# Redesigning a minibinder for a peptidase M15B domain

The target was a peptidase M15B domain-containing protein from Gammaproteobacteria.

Target sequence: MTTDTQQPRFADPALLAELGIPPEYGTDPSLATYAEATDLAEVGENIVGRMQLLTPATADAWQAMHTAAKGEEIELLIVSGFRSIDYQADLIRSKLDSGQFIEDILKVNVAPGYSQHHTGDAVDIATPGYKPLLEEFEESPAFGWLHENAVQYGFMMSYPRNNPEGIAYEPWHWYRNSI

Starting binder: RRRRRRGISSEEYEELREEVLREMRDEFGDPDIEGVEDIRDVDFSLLRRFARRHPDLADVVLDILLMLRG

Predicted starting complex, target first:
Amino acid sequence: MTTDTQQPRFADPALLAELGIPPEYGTDPSLATYAEATDLAEVGENIVGRMQLLTPATADAWQAMHTAAKGEEIELLIVSGFRSIDYQADLIRSKLDSGQFIEDILKVNVAPGYSQHHTGDAVDIATPGYKPLLEEFEESPAFGWLHENAVQYGFMMSYPRNNPEGIAYEPWHWYRNSI
Amino acid sequence: RRRRRRGISSEEYEELREEVLREMRDEFGDPDIEGVEDIRDVDFSLLRRFARRHPDLADVVLDILLMLRG
């Protein structure tokens, strides 16, 4: 009988080199790699109408959290869930093509293979009335609700101010680490 | 489905961004959408309606939002 021979995709040195990412990028012990999820479930359309995916366990947790928040009149909207390694590479290519330097890009976007979004367990969250993917999200009632309640569903904010990974503050980025 | 932007020029990307802006202005007749930064101010229900009517542009809108992050 043929078993599943599919292997999770990882950071690819050839892809990183193609993007001009220095080879020493992957030697930083504060940066983790994240394998691309192979088992994903649909969770609904994001703020731009694109179907989003999360791992089945995280999709269930998201649905429970979303329902609880809505019961308190808190609207949680998805900006981005699962991102493939190729999608992350495409984002970086778009910035390179617009004339940005790779060193500046990497201050904001991690290299392909280094995003928690590859796991299918990370979600960028928005709420009506607040601009998506900006620090002003922390001023929203949705952020306050998440700060108090997200842990009950296994979600934690990965990049608080002064995080040890040295990544910029991202109050919209929530990650479910299954233990 | 594999998406590759290798070989897409800055001019081609700018044309896609301008197409998003033009189609949003035409469809909504509403917000003063003069540049890509104005897309962050569009009501989320309108963004979803736009994407359903223009599925080939929805990824460009998401790319714009992800590129504009602070």

The structures here were modeled, so every effect on binding is a prediction rather than a measurement.

## Round 1: I8V, L65M, R69F

Binder Ile8 and Leu65 only grazed the target, whereas Arg69 lay against target Leu133 and Trp172 and formed a salt bridge with Glu170. The variant ranked far worse than the start and could not be placed reliably. Losing the salt bridge was one possible cause.

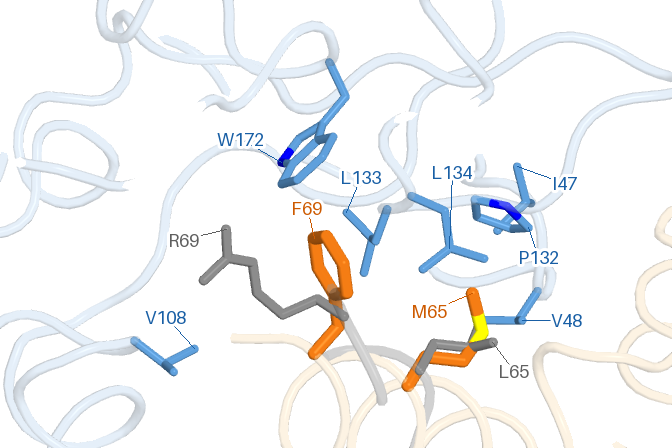
R69F and L65M near target Ile47, Leu133 and Trp172, with old side chains gray, new ones orange and target residues blue. Each close-up shows one of several predicted models, with close polar atoms joined by dashes; some don't hold up in repeat predictions, and the text doesn't count them.

## Round 2: R5E, F44P, R48Y

Binder Arg5 brushed target Asp90, Arg48 rested on Ile47, and Phe44 covered a patch including Ile47, Leu77, Pro128 and Pro132. These changes were predicted to diminish binding. No dependable complex emerged, though Glu5 might have been repelled by Asp90.

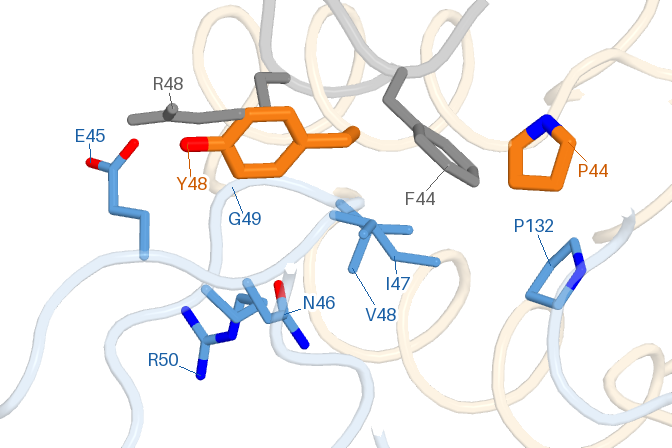
F44P and R48Y, overlaid on the earlier pose, near target Ile47, Val48 and Pro132.

## Round 3: R40Q, R48K, M67F

Binder Arg40 touched target Pro132 and Leu134, Arg48 touched Ile47, and Met67 leaned on Lys95. This variant scored below the start, which remained the best design so far. Its position was too uncertain to suggest a cause.

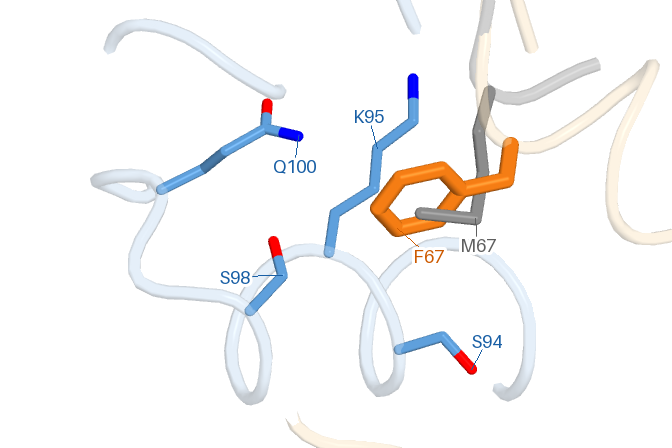
M67F beside target Ser94 and Lys95.

## Round 4: R5M, D41N, S45V

Binder Arg5 skimmed target Asp90, Asp41 formed a salt bridge with Lys131, and Ser45 had no consistent partner. The result ranked far better and became the best design so far.

Met5 settled against target Tyr87, Asp90 and Leu91, where a flexible nonpolar chain plausibly fitted better than a charged one. Binder Arg2 gained a salt bridge to target Asp97. Asn41 gave up its predecessor's salt bridge, and binder Phe44 lost touch with target Ala126 and Thr127.

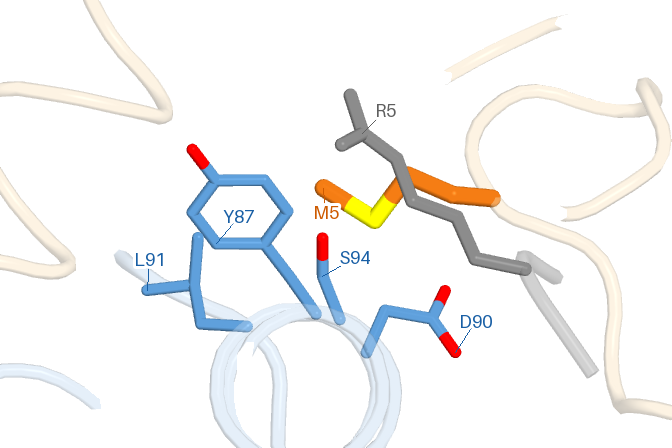
R5M among target Tyr87, Asp90 and Leu91.

## Round 5: R4N, F44P, M67E

Binder Arg4 grazed target Asp90, and Phe44 contacted Ile47, Leu77 and Pro128. Met67 lay against target Leu91, Ser94 and Lys95, with a backbone hydrogen bond to Lys95. The combination was predicted to boost binding and was carried forward.

Glu67 added a hydrogen bond to target Ser94, and Pro44 sat on Pro132. Binder Asp43 and Arg48 now bonded to the backbones of target Gly129 and Ile47, respectively. F44P had also appeared in round 2, so its effect probably depended on the surrounding sequence.

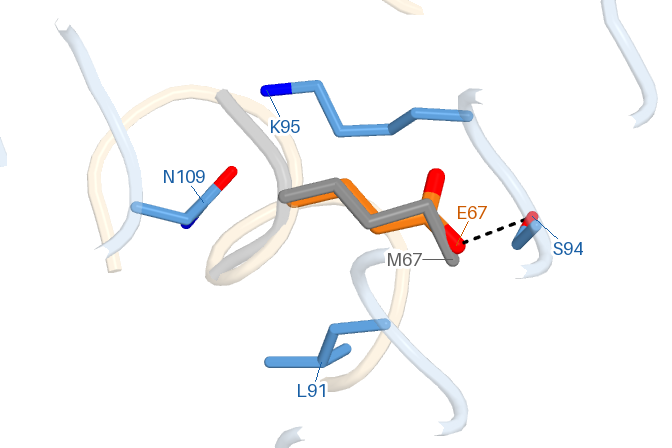
M67E beside target Leu91, Ser94 and Lys95.

## Round 6: A51L, L66W, G70Q

Binder Ala51 touched target Val48, Leu66 nestled among Ser80, Arg83, Tyr87 and Leu91, and Gly70 bonded through its backbone to Arg83. With all three enlarged, the design scored far below the best design so far.

Trp66 contacted target Arg83 and Leu133 but lost the other neighbors and a backbone bond to Asn109. The ring may have been too bulky, although Gln70 also switched partners.

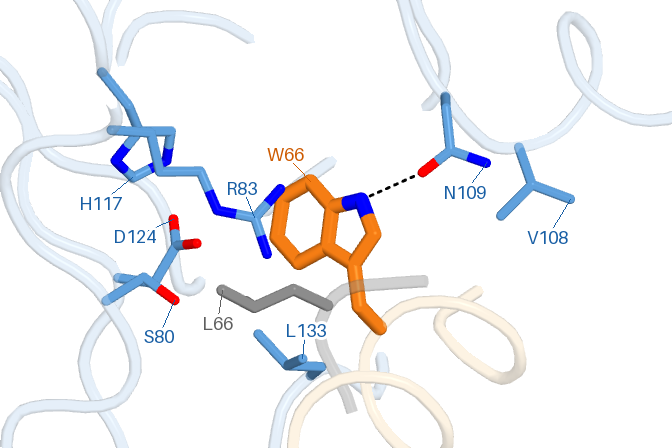
L66W with target Ser80, Arg83, Asn109 and Leu133.

## Round 7: R6F, S10N, E67D

Binder Arg6 brushed target Tyr87, Ser10 hydrogen-bonded to Asp97, and Glu67 contacted Leu91, Ser94 and Lys95. The variant ranked far worse.

Asn10 kept its bond, but Asp67 lost target Ser94 and Leu91, probably because it was a carbon too short. Binder Leu66 also slipped off target Ser80 and Arg83.

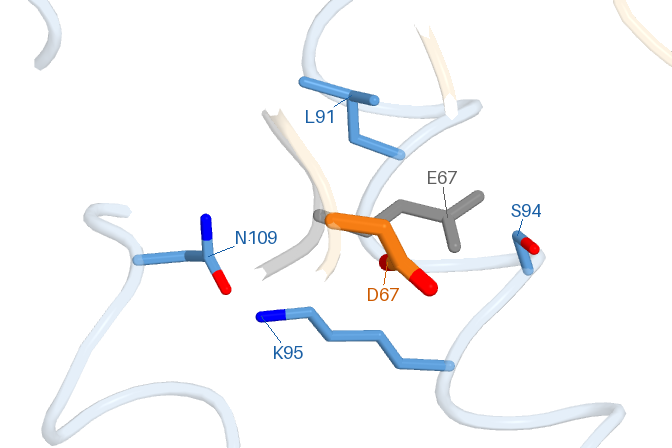
E67D near target Leu91, Ser94 and Lys95.

## Round 8: R6D, Y13F, D63G

Binder Arg6 and Tyr13 lightly touched target Tyr87 and Ser94, respectively, while Asp63 hydrogen-bonded to Tyr87. Together the changes were predicted to diminish binding. Gly63 had no side chain to accept that bond, the likeliest explanation, and Asp6 found no stable contact.

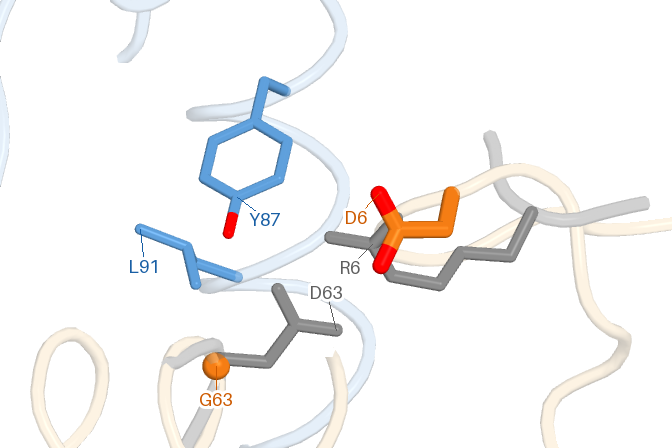
D63G and R6D near target Tyr87 and Leu91.

## Round 9: N4R, R6K, L68M

Binder Asn4, Arg6 and Leu68 made glancing contacts with target Asp90, Tyr87 and Val108, respectively. The new design scored below the round 5 design.

The restored Arg4 pressed against target Asp90, while binder Met5 lost its packing with Tyr87 and Asp90. The arginine may have displaced a more useful neighbor.

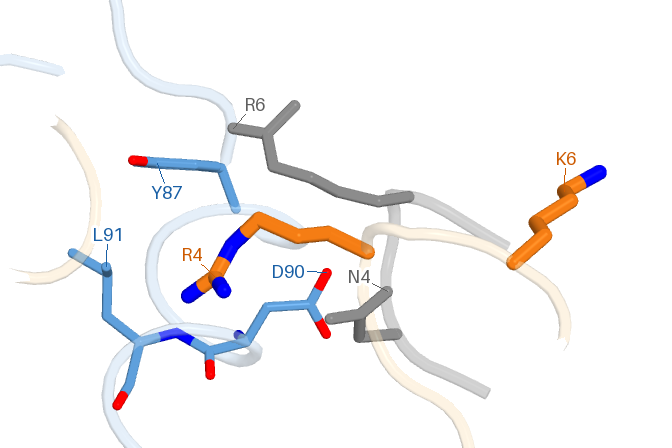
N4R and R6K near target Tyr87, Asp90 and Leu91.

## Round 10: M5Q, A58I, E67H

Binder Met5 lay against target Tyr87 and Asp90, Ala58 skimmed Val48 and Arg50, and Glu67 bonded to Ser94. This set was predicted to diminish binding greatly.

Ile58 gained packing with target Val48, but the more polar Gln5 disengaged and His67 lacked the Ser94 bond. Either loss could have contributed.

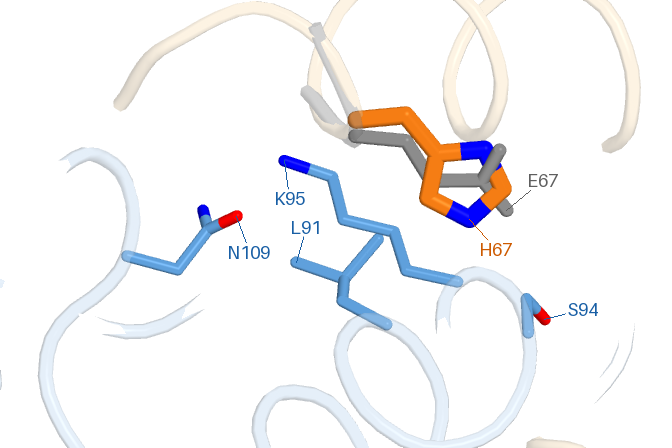
E67H beside target Leu91, Ser94 and Lys95.

## Round 11: R6H, Y13H, D59M

Binder Arg6 and Tyr13 sat at the fringe, by target Tyr87 and Ser94, and Asp59 formed a salt bridge with Arg50. The variant ranked better and replaced the round 5 design.

Both histidines stayed peripheral, and Met59 only brushed target Arg50. The contacts did not explain the gain, but the salt bridge appeared dispensable.

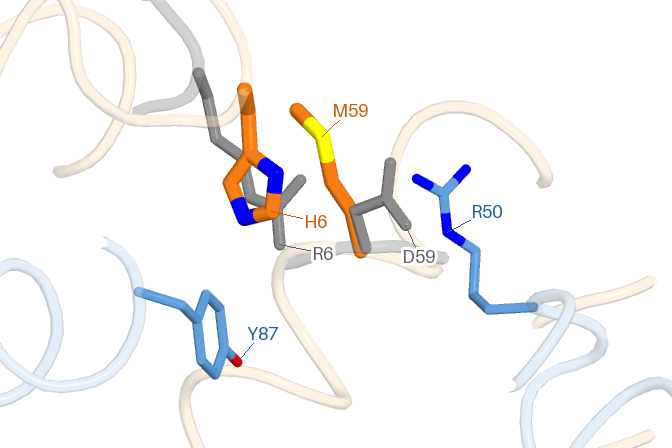
D59M and R6H with target Arg50 and Tyr87.

## Round 12: R17V, D63V, G70L

Binder Arg17 grazed target Ser94, Gly70 grazed Trp172, and Asp63 still bonded to Tyr87. The design scored far below the best design so far, with no trustworthy placement. Like glycine in round 8, valine could not supply the Tyr87 bond, though neither change was tested alone.

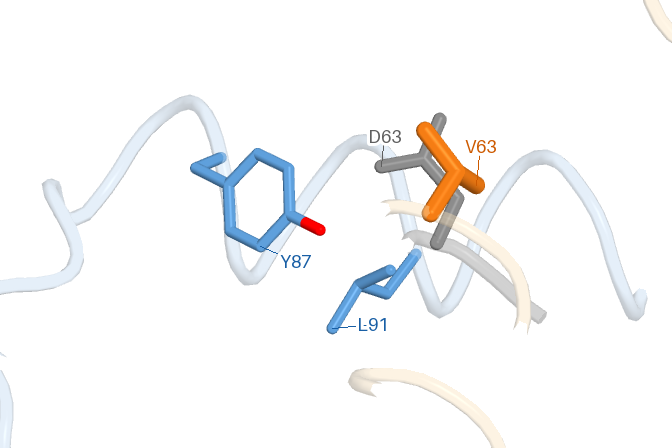
D63V, overlaid on the earlier pose, near target Tyr87 and Leu91.

## Round 13: L21V, A51S, E67Q

Binder Leu21 had no regular target partner, Ala51 touched target Val48, and Glu67 engaged Leu91, Ser94 and Lys95. These changes were predicted to boost binding and were kept.

Gln67 preserved those contacts and added a hydrogen bond to the backbone of target Leu91. Its amide could donate to a carbonyl, which a carboxylate could not, and this may have helped. Ser51 stayed on target Val48, and binder Asp63 gained contact with Leu91.

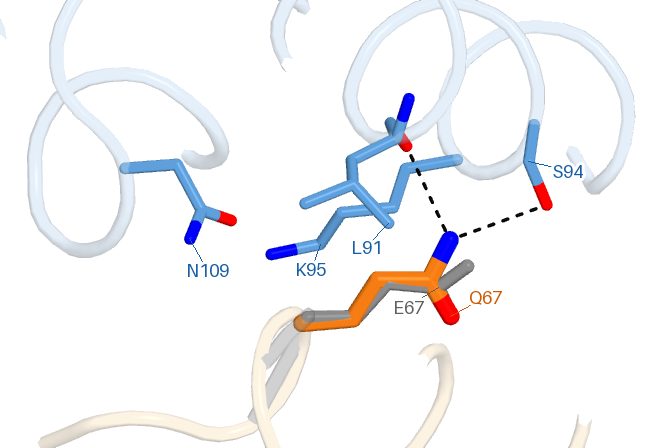
E67Q among target Leu91, Ser94 and Lys95.

## Round 14: R40Q, Q67E, L68A

Binder Arg40 rested on target Leu134, Gln67 bonded to Leu91 and Ser94, and Leu68 brushed Val108. The variant ranked about level with the round 13 design, which was retained.

Glu67 lost the Leu91 bond, and Gln40 touched the target only lightly, while binder Pro44 picked up target Ile47. Either the losses were minor or that gain offset them.

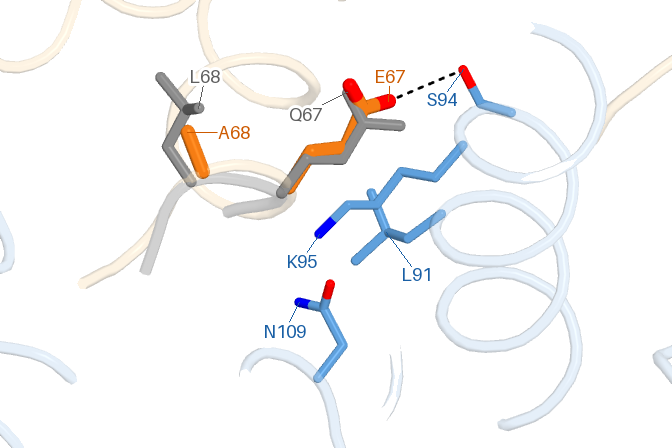
Q67E and L68A near target Leu91, Lys95 and Asn109.

## Round 15: D32A, L47I, Q67E

Binder Asp32 had no lasting target contact, Leu47 skimmed target Ile47, Val48 and Pro132, and Gln67 engaged Leu91, Ser94 and Lys95. This variant ranked worse.

The binder's new Ile47 sat more firmly on target Ile47 and Pro132, but Glu67 now lost Leu91 altogether, and binder Met5 lost target Asp86. Since round 14 had tolerated Q67E, the accompanying changes probably mattered.

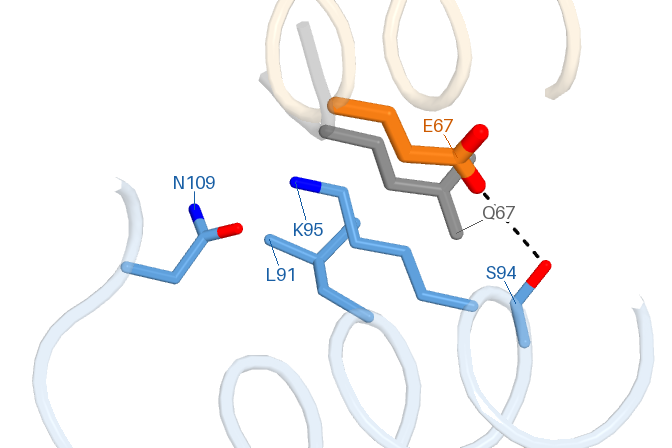
Q67E with target Leu91, Ser94 and Lys95.

## What the predictions favor

The round 13 design was the best overall. It ranked far better than the start and had a confidently modeled interface.

Final binder: RRRNMHGISSEEHEELREEVVREMRDEFGDPDIEGVEDIRNVDPVLLRRFSRRHPDLAMVVLDILLQLRG

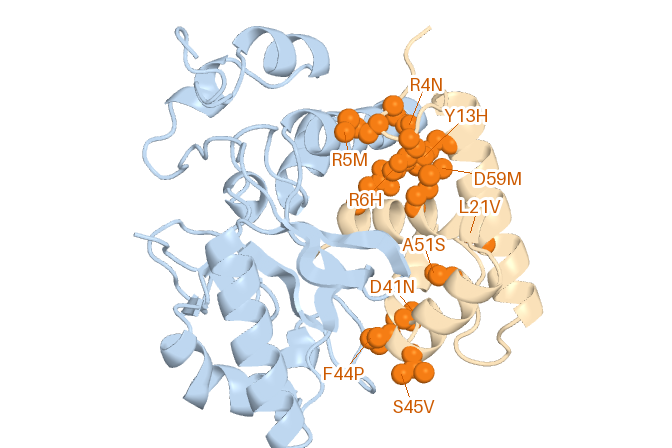
The final complex, with the target pale blue, the binder pale orange and side chains that differ from the start as orange spheres.

Changes always came in groups, so these preferences are inferences. Along the target helix from Asp86 to Asp97, the predictions favored a flexible nonpolar methionine at binder position 5, an aspartate at 63 to accept a bond from target Tyr87, and leucine at 66. Position 67 suited a polar chain long enough to reach target Ser94, with glutamine also bonding to the Leu91 backbone.

Elsewhere, binder Pro44 and Val45 supplied compact nonpolar surfaces for target Pro132 and Pro128, and Asp43 bonded to the backbone of that same loop. Binder Arg48, Ser51 and Val61 covered target Ile47 and Val48. The salt bridges from binder positions 41 and 59 appeared unnecessary.

The predictions argued against glutamine at binder position 5, glycine or valine at 63, tryptophan at 66, and aspartate or a ring at 67.